The target, a bacterial HTH dtxR-type domain-containing protein: MNNNSTTESSENYLETILMLSKRLPVVRSVDIANELDFKKSSVSIAMKNLREKDYITVTDAGFIYLTDAGRRIAEMIYERHEFLSAWLVSLGVDEETATEDACKIEHVISKDSFEAIKNFVRNS

The starting nanobody: QLQLVESGGGLVQAGGSMRLSCAASGSISGYAMGWHRQAPGKQRELVAAIRDTGTTYDDSVKGRFTISRDNTKNTVYLQMNSLKVEDTAVYYCARYDAEPEPKDYWGQGTQVTVSS

This is the structural model for those sequences.
């Protein structure tokens, strides 16, 4: 796999943990598996990898928390998601399609390109 | 240091109801709080958790148990209805701190015994 695929997978998990933490009192591996419709074993491996990279912690109760580093990545991806989704809707894309496409774009777009789009939209 | 004290446990017949209380020695506002239980020979498991934004329940208790909180009294409650023998366990109150580092605080536990 290339670096973009590895980064995209980690970014997807971190964003999901952030989103779940906004509506659940605690986040567990099962919550992530259910949200993404992934096998529990795949999520378990991913959580181990994120923990080794110091992007998350896992308590004895099995609760998953973002570290400062993991939160910065999750918040960056979440910002892209919200902005791209809203922008696509403003262009006439239905909400379901806009959300789906924003999810695809947010992981692959460069920072420079995202900022250029934001500036264009803000000045238009 | 934060102390959590559970109360309200005891013996109850299957089908009955019981309300557990958890008194905290400090503020619970802004924290996630929860109830866990440990049956003999089993690992401690999450029963329910609550934060200002929502609640989570284990599937085995959904529709029967209700977690609630009173931040002004620093107290968390677990209303348990339609009790089953399988609910027999020691029930522990917990507060989950995320900062500066994740740490879970636990009470001493209160025994709930459901007889058939």
């Amino acid at each position: 796999m290339n670096n973009n695929s590895t980064t995209e997978s980690s970014e997807n998990y971190l964003e999901t943990i952030l989103m779940l933490s906004k509506r659940l009192p605690v986040v567990r591996s099962v919550d992530i598996a259910n949200e993404l419709d992934f096998k529990k074993s795949s999520v378990s491996i991913a959580m181990k990898n994120l923990r080794e990279k110091d992007y998350i912690t896992v308590t004895d109760a099995g609760f998953i928390y973002l570290t400062d580093a993991g939160r910065r990545i999750a918040e960056m991806i979440y910002e892209r998601h919200e902005f791209l989704s809203a922008w696509l809707v403003s262009l006439g894309v239905d909400e379901e399609t806009a959300t789906e496409d924003a999810c695809k774009i947010e992981h692959v777009i460069s920072k420079d390109s995202f900022e250029a789009i934001k500036n264009f939209v803000r000045n238009s | 240091q934060l102390q959590l004290v559970e109360s309200g446990g005891g013996l109850v017949q299957a089908g009955g109801s019981m309300r557990l209380s958890c008194a905290a020695s400090g503020s619970i506002s802004g924290y996630a709080m929860g109830w866990h239980r440990q049956a003999p020979g089993k690992q401690r498991e999450l029963v329910a958790a609550i934060r200002d934004t929502g609640t989570t329940y284990d599937d085995s208790v959904k529709g029967r148990f209700t977690i609630s909180r009173d931040n002004t009294k620093n107290t968390v409650y677990l209303q348990m209805n339609s009790l089953k023998v399988e609910d027999t366990a020691v029930y522990y109150c917990a507060r989950y701190d995320a900062e500066p580092e994740p740490k879970d605080y636990w009470g001493q536990g209160t025994q709930v015994t459901v007889s058939s």

The site centred on a target loop carrying P25 and V26, along with nearby R28 and the strand residues T59, F63 and Y65. The nanobody surrounded target P25 with A32 from CDR1 and A49, R51 and T56 from CDR2, while its framework L46 rested against target R28. In CDR3, Y96 lay on target V26 and F63, A98 and P102 met target Y65, and D104 hydrogen-bonded to target T59.

Numbering is sequential along each chain, not an antibody scheme, and all edits were in the nanobody. Every structure and outcome here came from computation, with nothing measured in the lab.

The first variant, R51→S, replaced an arginine that lay against target P25 and hydrogen-bonded to its backbone. Computed binding went down sharply. The variant could not be placed reliably on the target, so its contacts were unknown, but serine was probably too short to cover the proline ring.

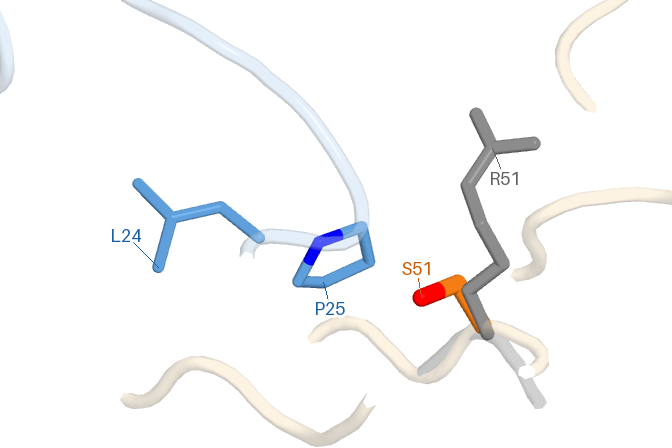
R51→S laid onto the earlier pose near target L24 and P25, with the old side chain gray, the new one orange and target residues blue. Each close-up shows one of several predicted models, with close polar atoms joined by dashes; the description keeps to bonds found in a majority of the models.

A49→D and G54→I came together in CDR2, where A49 sat against target P25 and G54 only grazed target R23 and P25. The pair ranked worse than the start. Again no trustworthy pose emerged. Burying a carboxylate beside a nonpolar proline could have been costly, although neither edit was tested alone.

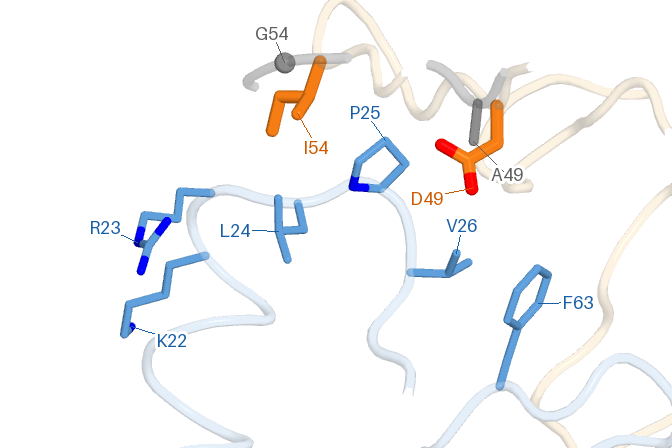
A49→D and G54→I, with target K22 through V26 and F63.

R51→K exchanged the arginine on target P25, and its backbone hydrogen bond, for another long, positive side chain. Predicted affinity rose, making this the best design so far. Lysine stayed against P25 without the hydrogen bond, which suggested that laying a flexible carbon chain along the ring mattered more than the polar contact.

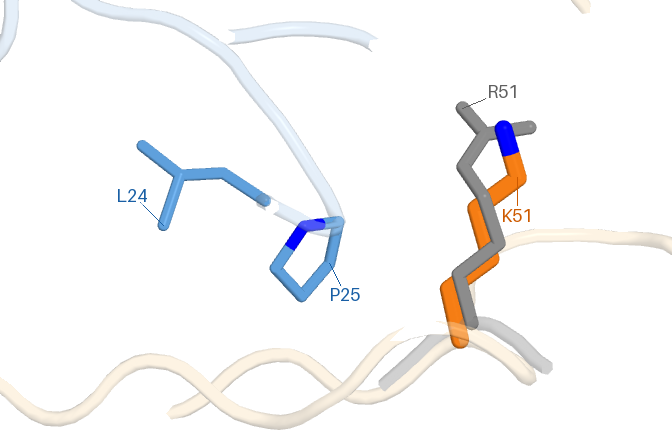
R51→K beside target L24 and P25.

With K51 carried forward, A49→I enlarged the alanine touching target P25, and I50→L reshaped a neighbour that just brushed the same proline. The combination was predicted to be strongly deleterious. I49 reached target P25, V26 and F63, but L50 had no consistent contact and the nanobody's Y96 lost target V26. The branched isoleucine may have crowded Y96 aside, though an effect of L50 could not be excluded.

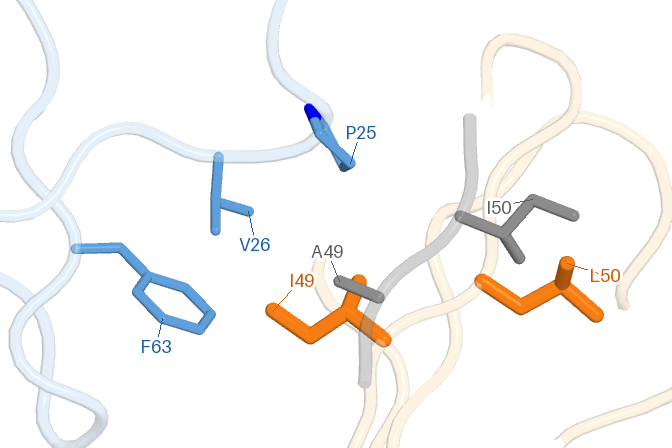
A49→I and I50→L, with target P25, V26 and F63.

K51→W put a large aromatic ring where lysine lay along target P25. This ranked far worse than the best design so far. Tryptophan still touched P25, so the contacts alone did not explain the drop. A broad, rigid indole may have fitted poorly where a slender chain could bend around the loop.

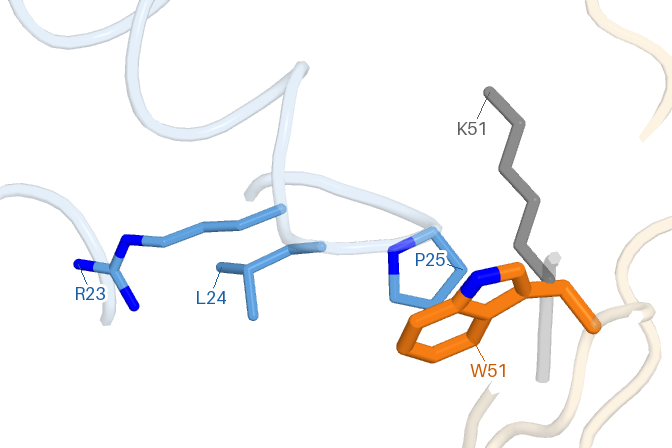
K51→W beside target R23, L24 and P25.

The next variant combined T56→L, at a CDR2 residue touching target P25, with D104→E, at the CDR3 aspartate hydrogen-bonded to target T59. Computed binding went up, and both edits joined K51 in the best design so far. L56 remained on P25, while E104 kept the T59 bond and also reached target A61. Leucine plausibly gave the proline a more hydrophobic partner, and glutamate's extra methylene added reach, but their contributions could not be separated.

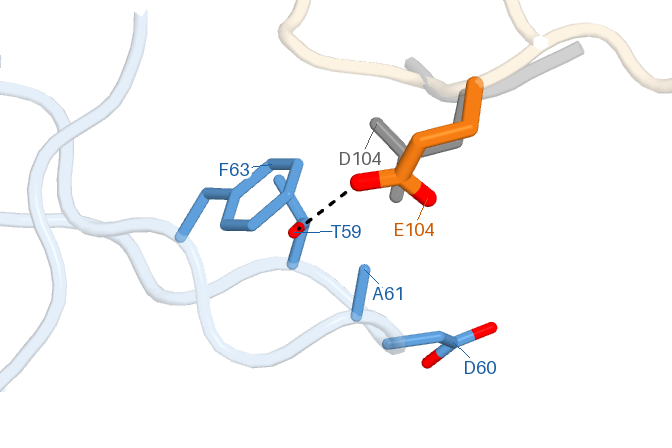
D104→E with target T59, D60, A61 and F63.

On that background, K51→W was paired with T55→M, changing the lysine on target P25 and a threonine that scarcely met it. Predicted affinity fell steeply. There was no dependable pose to inspect. Tryptophan had already been unfavourable alone and was the likelier cause, leaving methionine's own effect unknown.

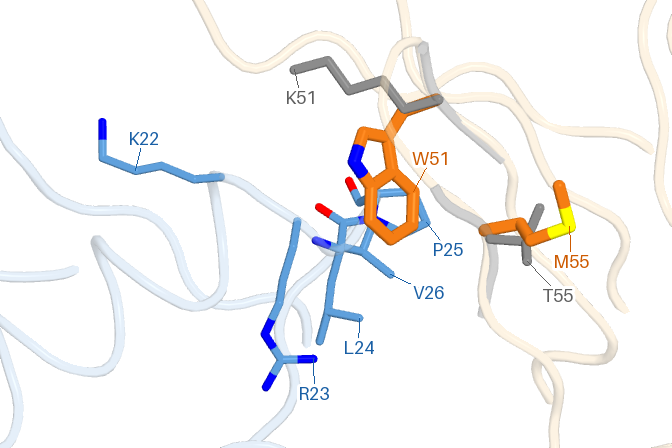
K51→W and T55→M laid onto the earlier pose, with target K22 through V26.

T53→D introduced a negative charge at a CDR2 position in faint contact with target K22. The edit was predicted to be neutral and was not kept. Aspartate formed no lasting contact with the target, so having a lysine nearby was apparently not enough to make a salt bridge.

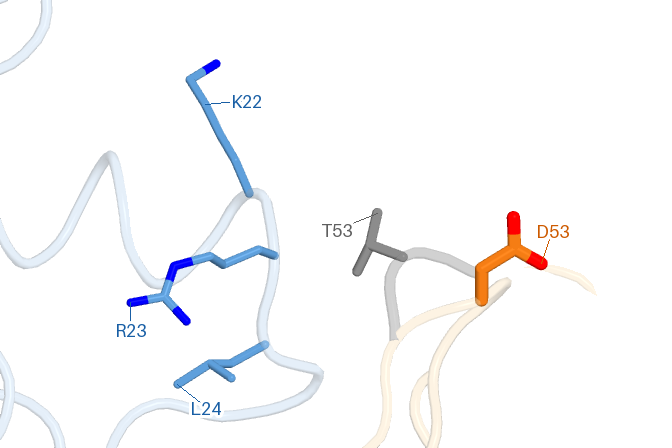
T53→D near target K22, R23 and L24.

G54→L added a side chain to the glycine that skimmed target R23 and P25. It was expected to enhance affinity, and this variant became the best design so far. L54 settled against target R23 and L24, although the nanobody's A32 lost touch with P25. Covering more of the target with a nonpolar group probably outweighed that loss. The earlier isoleucine here had come with A49→D, so it offered no clean comparison.

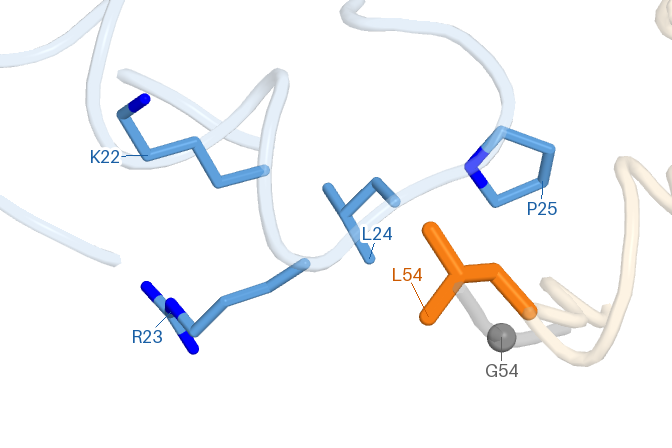
G54→L with target K22, R23, L24 and P25.

With L54 in place, E104→Y swapped out the glutamate that hydrogen-bonded to target T59 and touched A61. Computed binding went down by a wide margin. Yet tyrosine kept those interactions and added target F63, so the contacts gave no explanation. Ring bulk or loss of the negative charge may have been responsible.

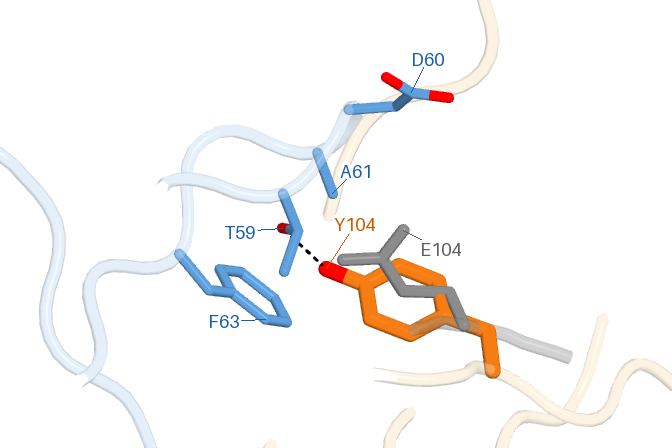
E104→Y with target T59, D60, A61 and F63.

K51→R restored the original residue in place of the lysine on target P25. This time the two ranked about the same, and lysine stayed. Arginine hydrogen-bonded to the backbone of target S21, L24 and P25, and the nanobody's L54 gained contact with P25. Those bonds may only have repaid the cost of stripping water from the charged group. Lysine's earlier advantage seemed to depend on the surrounding residues, which had since changed.

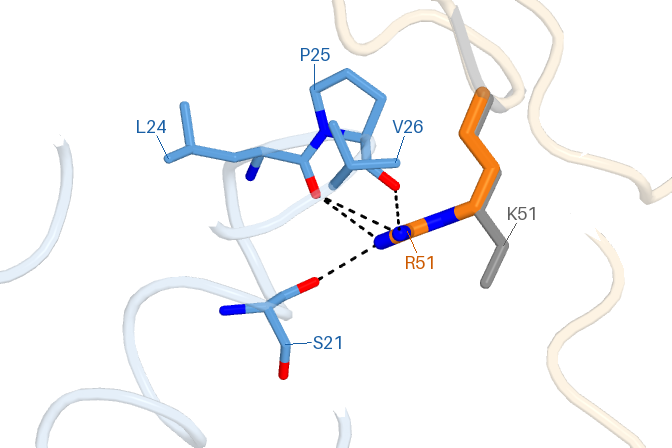
K51→R with target S21, L24, P25 and V26.

T53→D was then tried beside L54, in a design where the threonine had no regular contact with the target. Predicted affinity was essentially unchanged, and T53 remained. Aspartate found no partner either, consistent with a position facing solvent.

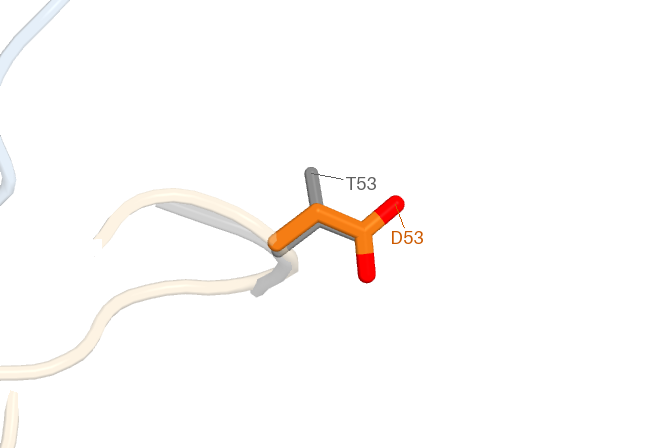
T53→D, with no target residue close enough to be drawn.

I50→V trimmed one carbon from the isoleucine at the fringe of target P25. Computed binding held level, so the edit was not carried forward. Valine's contact was just as marginal, suggesting that this side chain contributed little directly to the interface.

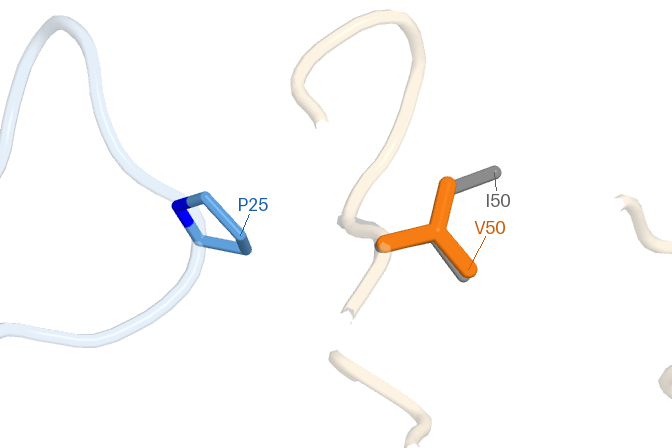
I50→V near target P25.

E104→K reversed the charge of the residue bonded to target T59 and resting on A61. This was expected to reduce affinity greatly. Lysine still touched A61 but lost T59, hydrogen bond included. Since tyrosine had kept such a bond and also fared badly, the missing carboxylate was the more plausible common cause.

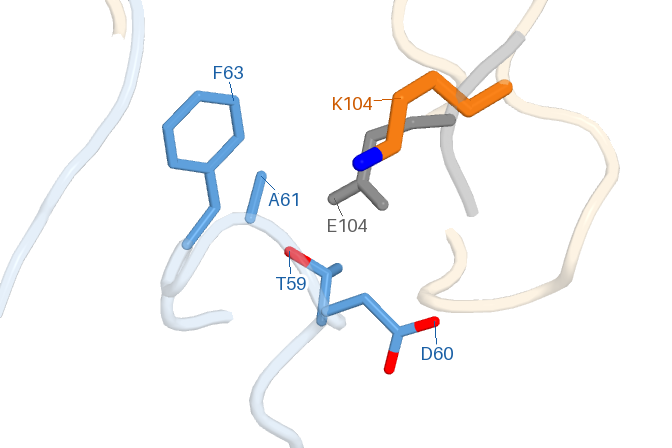
E104→K with target T59, D60, A61 and F63.

Y96→I replaced the CDR3 aromatic lying on target V26 and F63 with a branched aliphatic residue. The variant ranked alongside the best design so far, which kept its tyrosine. I96 held both contacts and added target Y65, while the nanobody's H36 and E104 picked up target F63 and its L54 picked up P25. This patch seemed to accept either hydrophobic shape, with no predicted gain from the additional contacts.

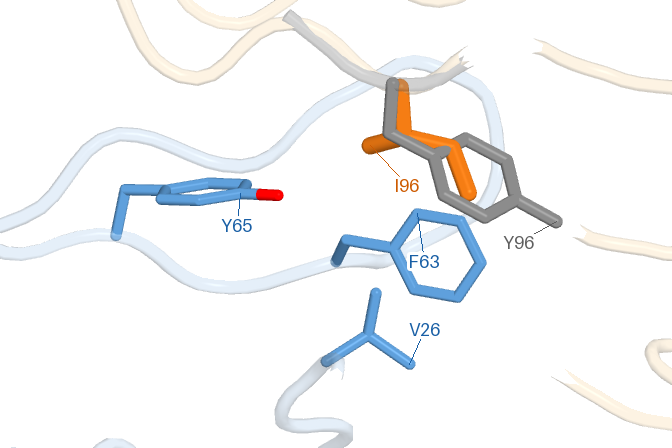
Y96→I with target V26, F63 and Y65.

Y96→I was also combined with E104→H, altering both the tyrosine on target V26 and F63 and the glutamate on target T59 and A61. The pair was predicted to be deleterious. I96 touched F63 and Y65 but no longer V26. H104 kept the T59 bond and the A61 contact, and both it and the nanobody's H36 reached target F63. Because Y96→I alone had been neutral, replacing the acid was the likelier cause, although the edits may have interacted.

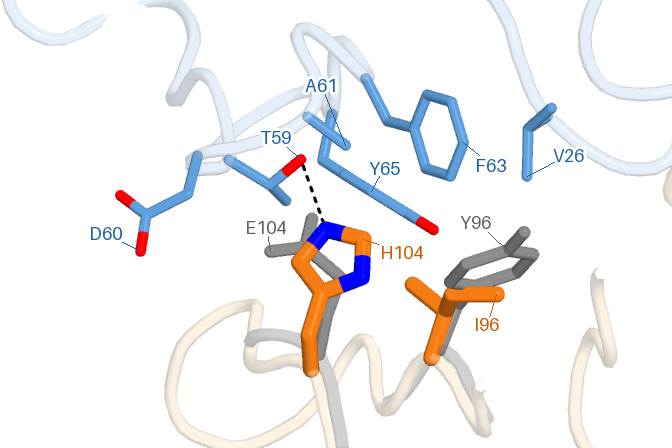
Y96→I and E104→H, with target V26, T59, D60, A61, F63 and Y65.

The best design overall carried R51→K, G54→L, T56→L and D104→E. It ranked far better than the start, and its interface was modelled with confidence.

Its sequence: QLQLVESGGGLVQAGGSMRLSCAASGSISGYAMGWHRQAPGKQRELVAAIKDTLTLYDDSVKGRFTISRDNTKNTVYLQMNSLKVEDTAVYYCARYDAEPEPKEYWGQGTQVTVSS

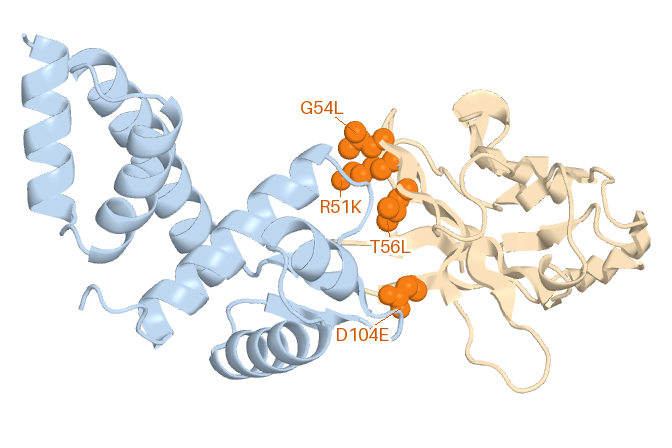
The whole final complex, with the target pale blue, the nanobody pale orange and the side chains that differ from the start as orange spheres.

Taken together, the predictions favoured a binder whose CDR2 wrapped target P25 in mostly nonpolar contacts. That meant a small alanine at 49, a long, flexible lysine or arginine at 51, and leucine at 56, though that leucine was only introduced together with E104. Leucine at 54 extended the surface onto target R23 and L24 and was predicted to help on its own.

Across the rest of the site, the favoured binder kept a hydrophobic residue at 96, tyrosine or isoleucine, on target V26 and F63, and an acid at 104, glutamate in the best design, hydrogen-bonded to target T59. Its L46 on target R28 and F63, and its A98 and P102 on target Y65, completed the interface but were never varied.

The predictions argued against serine or tryptophan at binder position 51 and tyrosine or lysine at 104. On the weaker evidence of paired edits, they also disfavoured histidine at 104 and a charged or bulkier residue at 49. Extra contacts or hydrogen bonds were not by themselves a reliable guide to better predicted binding, and the size, flexibility and charge of each side chain appeared to matter more.